Tuning a minibinder against a thiol-disulfide oxidoreductase

The target is a thiol-disulfide oxidoreductase with a thioredoxin domain, from Bacillales. The sequence used may be one domain of the protein.

Target sequence: MKEIPAEYVETIISENLTSLLYFYTPLCGTCQVAGKMLTIIEELLPEIELVRSNLNYSPRIATELSIESVPCLLLFKNGVLKEKIYAFHSVPFLYDKIKEFI

The site is mostly helical. Target Ile40, Leu44, Val91, Pro92 and Tyr95 form a largely nonpolar patch, bordered by charged Lys36, Glu43 and Asp96.

The starting minibinder has 91 residues: DLELLMGYDSNLSEELKARMREIYSKHRDEVASKTKEFERTQFSGPVSKRTLRSRIKNAFKALERNLEDEEAFITILIFAIAAAKKLAALN

Here is the predicted structure of the unmutated complex.
């Protein structure tokens, strides 16, 4: 899963018809499991634009997008935030959410 | 259950089939328990045959890309077996 710096978040959103942004912090224990699930999703759906960003370097983005906790997956379409997911549950859950969205 | 999954694609490589059998045999209890868990997971109403066929197709492609990553392979394999069992139940 591609890591992007905080200053690229807006570029990814604007340059892609559909984009998925995963926010995490290095000390987040549940982010380890969430990240592994999203790595599997990338293999199942290689066409998606899925990137991750360390929220510790993005306090402005956290405020603007109302990110209340990590792990957090944001689903953007046409530059507009459409869905915010905090509870990842399982690989089938994420697959169906993302597949329906794209 | 593995043979059910393999029956959905007649063009699987011998390398992939061999790896699927190896991993399935090595992790039989984990596959059985996690397959049941994945079968119970529903998100947005009834699952269509088209959706299940798409899951299986994408899973085979992902398995071929992860032959050497056993942890990823087993997770994708469980996802595929669960989809195949649901699809068979709709037929």
């Amino acid at each position: 899963m591609k890591e992007i710096p905080a200053e690229y978040v807006e570029t990814i959103i604007s340059e892609n018809l559909t984009s998925l942004l995963y926010f995490y912090t290095p000390l987040c224990g549940t982010c380890q499991v969430a990240g592994k699930m999203l790595t599997i999703i990338e293999e199942l759906l290689p066409e998606i634009e899925l990137v991750r960003s360390n929220l510790n370097y993005s306090p402005r983005i956290a405020t603007e997008l109302s990110i209340e906790s990590v792990p957090c997956l944001l689903l953007f379409k046409n530059g507009v935030l459409k869905e915010k997911i905090y509870a990842f549950h399982s690989v089938p859950f994420l697959y169906d959410k993302i597949k329906e969205f794209i | 259950d593995l043979e059910l999954l393999m029956g959905y694609d007649s063009n699987l490589s011998e390398e992939l089939k061999a790896r699927m059998r190896e991993i399935y045999s090595k992790h039989r209890d984990e596959v059985a328990s996690k397959t049941k868990e994945f079968e119970r997971t529903q998100f947005s109403g009834p699952v269509s045959k088209r959706t299940l066929r798409s899951r299986i197709k994408n899973a085979f492609k992902a398995l071929e890309r992860n032959l050497e990553d056993e942890e990823a392979f087993i997770t994708i394999l469980i996802f595929a077996i669960a989809a195949a069992k649901k699809l068979a139940a709709l037929n």

From binder helix 2, Phe38 and Phe43 rest on target Pro92 and Phe93. Helix 3 makes polar contacts with target Glu43, Tyr95 and Asp96, while helix 4 sets Thr75, Ile76 and Phe79 against the nonpolar patch.

All structures and binding effects here are a prediction model's informed guesses, not measurements. Each mutant is made from, and compared with, the best design so far, called the working design.

What does Ser54Trp/Ala62Trp/Phe79Tyr do?

Result: This mutant is expected to be a much weaker binder, and has no reliable pose. Binder Ser54 only grazes the target, but Ala62 sits against target Glu43 and Leu44, and Phe79 covers the nonpolar patch. Crowding at 62 or a buried hydroxyl at 79 could be responsible.

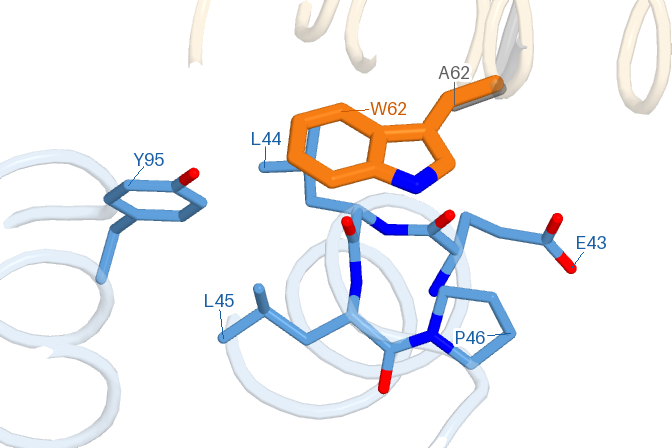
Ala62Trp is laid onto the earlier pose near target Glu43 and Leu44, with the old side chain gray, the new one orange and target residues blue. These views use one predicted model apiece and draw its polar contacts as dashes; the discussion ignores those that don't recur across predictions.

How does Thr41Leu, in helix 2, fare?

Result: Much weaker binding is predicted. The threonine only brushes target Ser90 and Phe93, yet the mutant cannot be placed with confidence. This edge may have little room for a larger side chain.

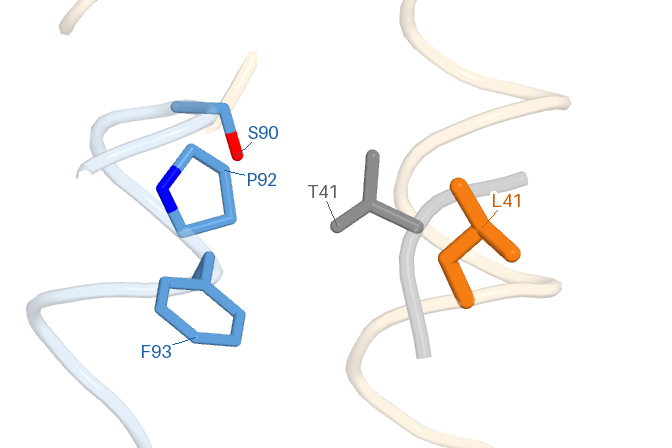
Thr41Leu is shown with target Ser90, Pro92 and Phe93.

What about Ala72Gly in helix 4?

Result: A far weaker binder is expected, with an uncertain pose. The alanine's faint contact with target Ile40 explains little, but glycine may loosen the helix.

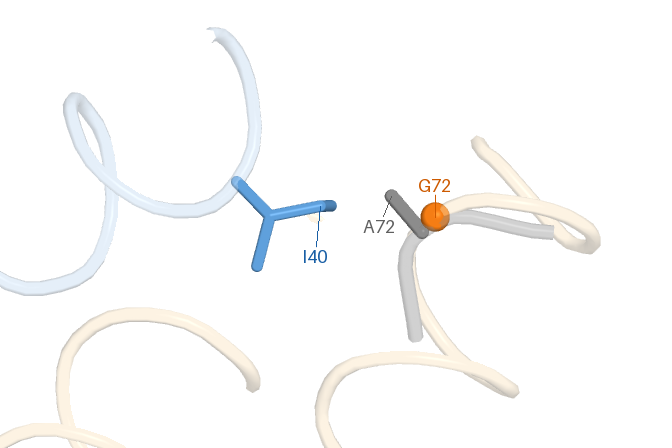
Ala72Gly appears beside target Ile40.

What happens with Phe79Ala?

Result: Predicted binding falls sharply, and no dependable pose remains. The binder's ring spans target Leu44, Val91, Pro92 and Tyr95, so a methyl group probably leaves a hollow in the middle of the interface.

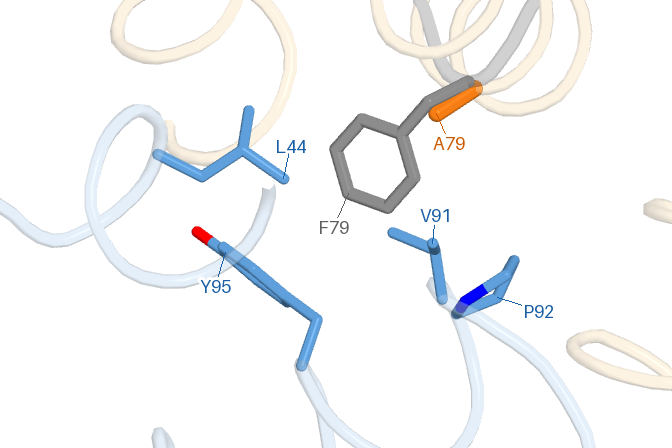
Phe79Ala is overlaid on the earlier pose among target Leu44, Val91, Pro92 and Tyr95.

How does Asn66Ser/Glu71Asp/Phe79Tyr compare?

Result: It is expected to bind much more weakly, and its placement is unclear. In the working design, Asn66 hydrogen-bonds to target Glu43, and Glu71 forms a salt bridge with target Lys36. Shorter side chains may not reach these partners, though the tyrosine could also be the cause.

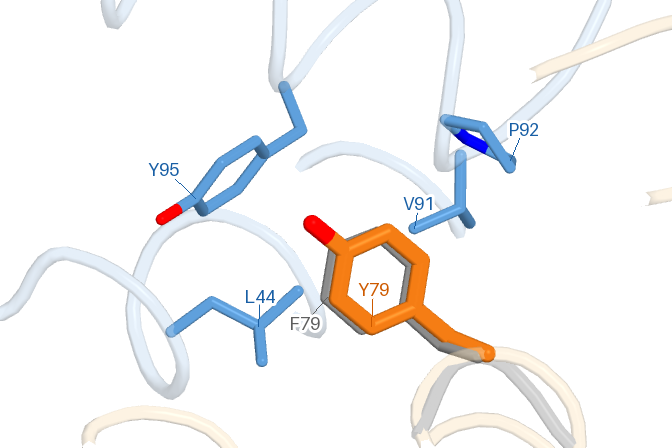
Phe79Tyr is set on the earlier pose with target Leu44, Val91, Pro92 and Tyr95.

What does Glu71Trp do alone?

Result: The prediction is a much weaker binder with no settled pose. Tryptophan cannot keep the salt bridge from helix 4 to target Lys36, and its bulk may fit this charged border poorly.

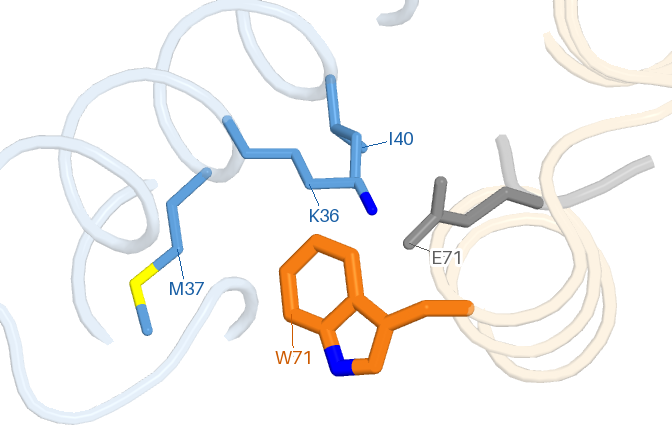
Glu71Trp is shown near target Lys36, Met37 and Ile40.

What follows from Gln42Glu in helix 2?

Result: This mutant is expected to be a stronger binder, and becomes the working design. The glutamine has no consistent target contact, while the glutamate lies near target Asp96. Like charges repel, so that contact does not explain the gain. In this design, neighboring binder Thr41 hydrogen-bonds to target Ser90.

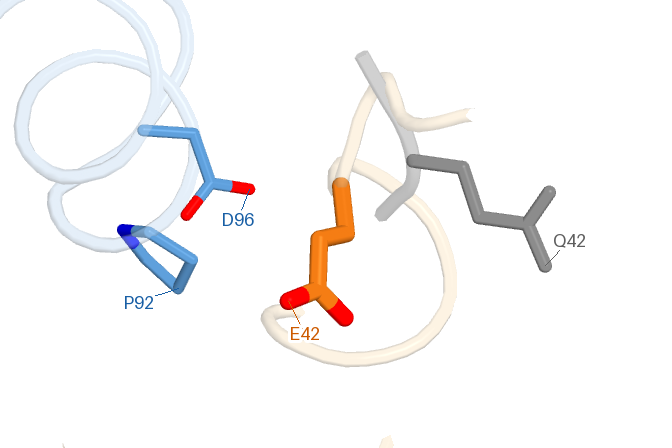
Gln42Glu appears with target Pro92 and Asp96.

How does Ser44Tyr/Ile76Arg/Phe79Tyr fare?

Result: Binding is predicted to be far weaker, with no trustworthy pose. Binder Ser44, in a loop, has no regular partner, whereas Ile76 lies against target Ile40. A charge at 76 and a hydroxyl at 79 may both suit the nonpolar patch badly, but their effects cannot be separated.

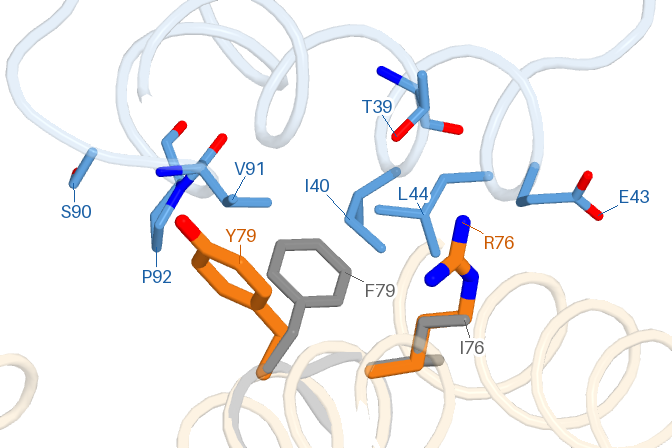
Phe79Tyr and Ile76Arg are laid onto the earlier pose near target Ile40, Glu43, Leu44 and Val91.

What about Thr75Arg in helix 4?

Result: A much weaker binder is expected, and its position is unresolved. The compact threonine rests on target Ile40, where a long, charged side chain is probably hard to accommodate.

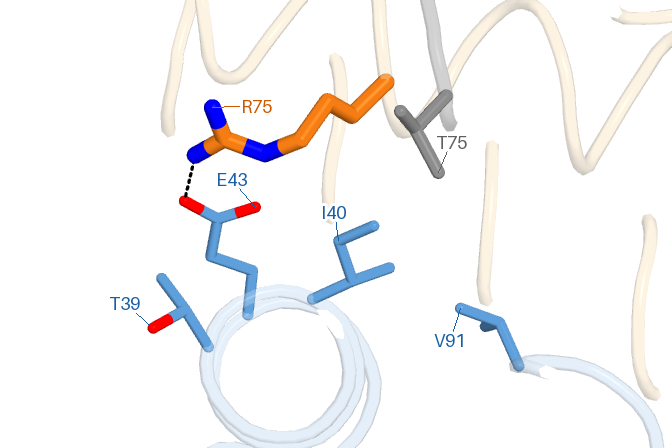
Thr75Arg is shown with target Thr39, Ile40, Glu43 and Val91.

What does Phe38Met/Ala72Trp/Thr75Leu do?

Result: Expected binding drops steeply, leaving no convincing pose. The binder gives up a ring that contacts target Val91 and Pro92, and adds bulk at 72 and 75, beside target Ile40. Either lost packing or crowding could account for this.

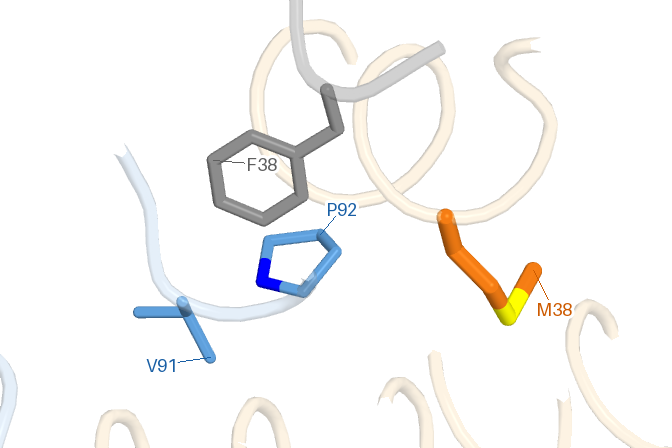
Phe38Met is overlaid on the earlier pose beside target Val91 and Pro92.

What happens with Phe38Leu/Asn58Trp/Arg65Ile?

Result: A far weaker binder is predicted, with its placement in doubt. Besides the ring at 38, the binder loses two polar side chains from helix 3. Asn58 hydrogen-bonds to target Tyr95, and Arg65 holds target Glu43 through a salt bridge and a hydrogen bond to its backbone. Losing any of these could matter.

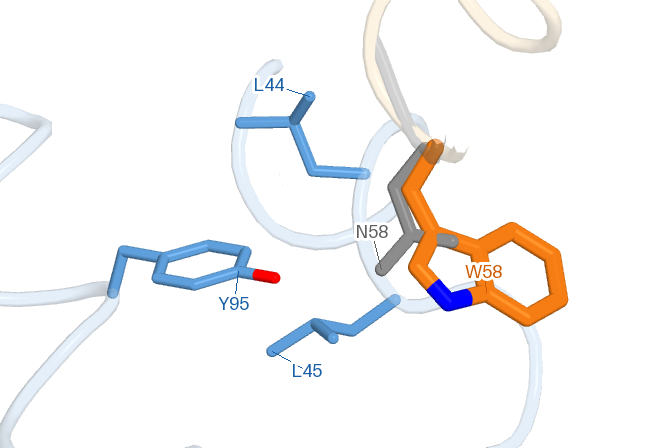
Asn58Trp is laid onto the earlier pose near target Leu44, Leu45 and Tyr95.

How does Thr41Ile/Glu42Leu/Arg55Ile compare?

Result: It is expected to be a much weaker binder. The pose shifts, with binder Ile41 against target Pro92 and Leu42 against target Pro92, Tyr95 and Asp96. However, Thr41's hydrogen bond to target Ser90 and Arg55's salt bridge to target Asp96 are gone, and Ile55 only skims target Tyr95. Binder Asn58 also loses its hydrogen bond to that tyrosine. The new nonpolar contacts apparently do not compensate.

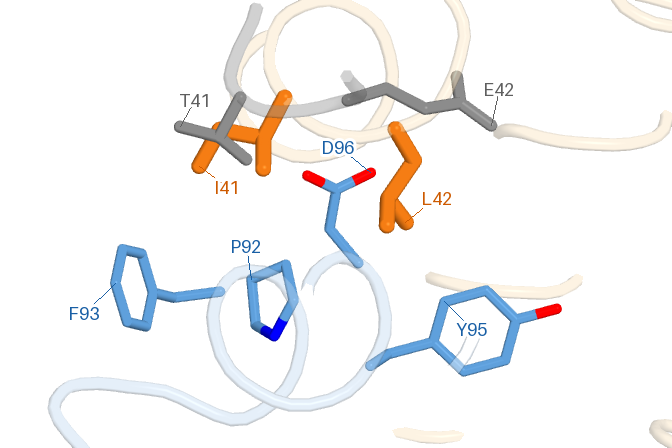
Thr41Ile and Glu42Leu are shown with target Pro92, Tyr95 and Asp96, the old binder laid onto the new pose.

What follows from Phe43Val/Arg55His/Ala59Ile?

Result: Predicted binding weakens greatly, and the pose is unreliable. Valine probably cannot cover target His89 and Phe93 as binder Phe43 does. Histidine is shorter than arginine and mostly neutral, a poor partner for target Asp96. Isoleucine at 59 may crowd target Leu44, which the alanine just reaches.

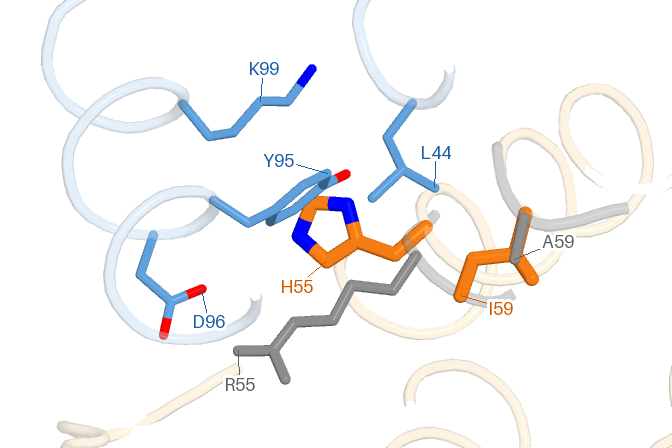
Arg55His and Ala59Ile are set on the earlier pose with target Leu44, Tyr95, Asp96 and Lys99.

How does Phe38Tyr/Thr41Gln/Ala59Phe fare?

Result: This mutant is expected to bind far more weakly, and cannot be positioned reliably. It adds a hydroxyl near target Val91 and Pro92, replaces the threonine bonded to target Ser90, and puts a large ring beside target Leu44. Any of these might spoil the fit.

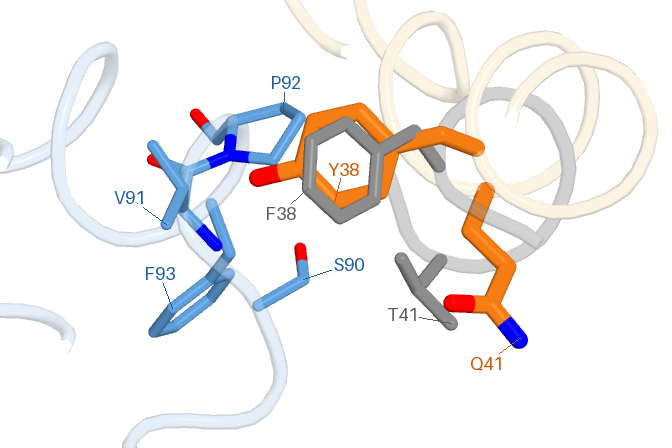
Phe38Tyr and Thr41Gln are overlaid on the earlier pose near target Ser90, Val91, Pro92 and Phe93.

What about Asn66Arg in helix 3?

Result: A much weaker binder is expected. The asparagine hydrogen-bonds to target Glu43, while the arginine forms a salt bridge with it and a hydrogen bond to target Thr39. But the binder moves, and helix 2 loses contacts with target Ser90, Val91 and Phe93. Those losses may outweigh the attractive new pairings.

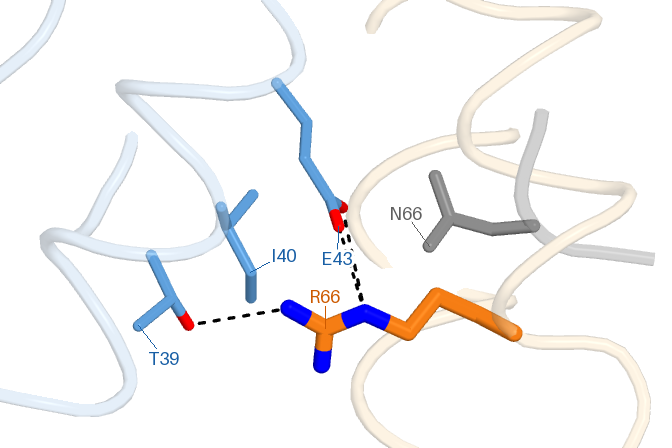
Asn66Arg appears with target Thr39, Ile40 and Glu43.

What does Arg55His/Asn58Asp/Phe79Tyr do?

Result: Far weaker binding is predicted. In an altered pose, binder His55 rests on target Pro92 and Tyr95 but lacks the salt bridge to Asp96. Binder Asp58 keeps the hydrogen bond to target Tyr95 and pairs with Lys99, while binder Tyr79 lies against target Ile40, Leu44 and Val91. Binder Phe38 leaves target Val91 and Pro92. With contacts both gained and lost, no single cause is evident.

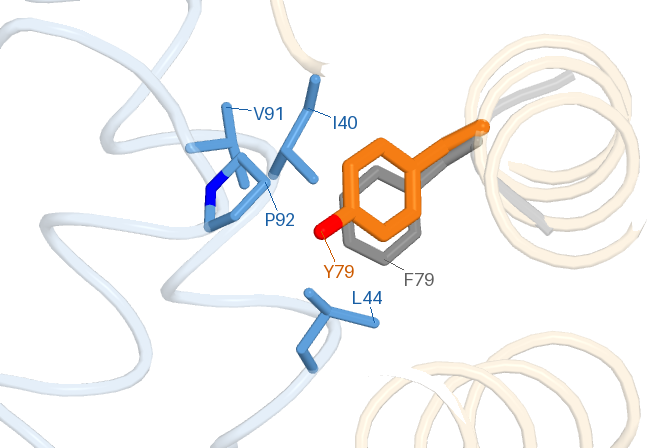
Phe79Tyr is shown among target Ile40, Leu44, Val91 and Pro92, the old binder laid onto the new pose.

How does Gly45Glu/Arg50Lys/Arg55Ile compare?

Result: It is expected to be a much stronger binder, and becomes the working design. Binder positions 45, in a loop, and 50, in helix 3, have no lasting target contact before or after. Ile55 gives up the salt bridge to target Asp96 but sits against target Pro92 and Tyr95, whose rings suit a nonpolar side chain. The pose changes: binder Phe38 moves to target Ile40, Glu42 hydrogen-bonds to the backbone of target Val91, and Thr41 releases target Ser90. No substitution can take the credit alone. Arg55Ile also occurs in a mutant predicted to be much weaker, so its value probably depends on its company.

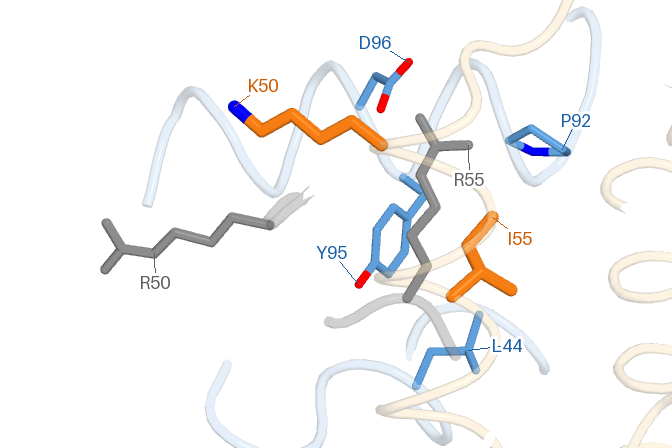
Arg55Ile and Arg50Lys are shown with target Leu44, Pro92, Tyr95 and Asp96.

The best design overall carries Gln42Glu/Gly45Glu/Arg50Lys/Arg55Ile. It is expected to be a much stronger binder than the starting design, and its interface is predicted with confidence.

Final sequence: DLELLMGYDSNLSEELKARMREIYSKHRDEVASKTKEFERTEFSEPVSKKTLRSIIKNAFKALERNLEDEEAFITILIFAIAAAKKLAALN

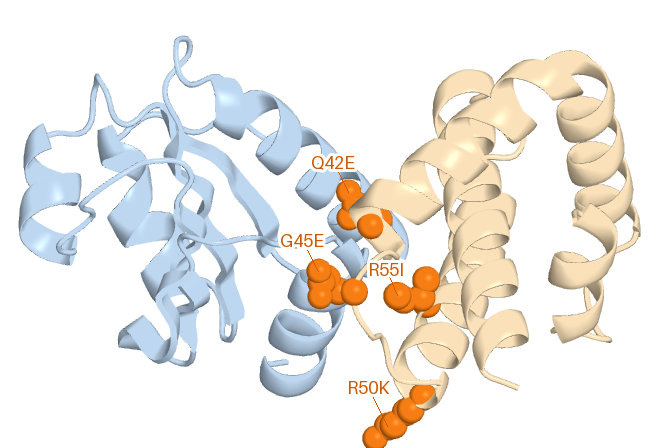
The final complex has the target in pale blue and the binder in pale orange, with side chains that differ from the start as orange spheres.

What does this target want from a binder? The predictions favor nonpolar side chains over its central patch. In the final design, binder Phe79 covers target Ile40 and Val91, binder Phe38 also meets Ile40, and binder Phe43, Val47 and Ile55 gather on target Pro92.

Around that patch, they favor hydrogen-bonding side chains: binder Glu42 for the backbone of target Val91, Thr51 for target Asp96, Ser54 and Asn58 for target Tyr95, and Arg65 and Asn66 for target Glu43. A salt bridge to target Asp96 appears dispensable.

The predictions argue against alanine at binder position 79, leucine at 41, tryptophan at 71, glycine at 72, and arginine at 66 or 75, each tested alone before the final change of pose. Tyrosine at 79 and extra bulk at 59, 62 or 72 are also suspect, though they occur only alongside other substitutions.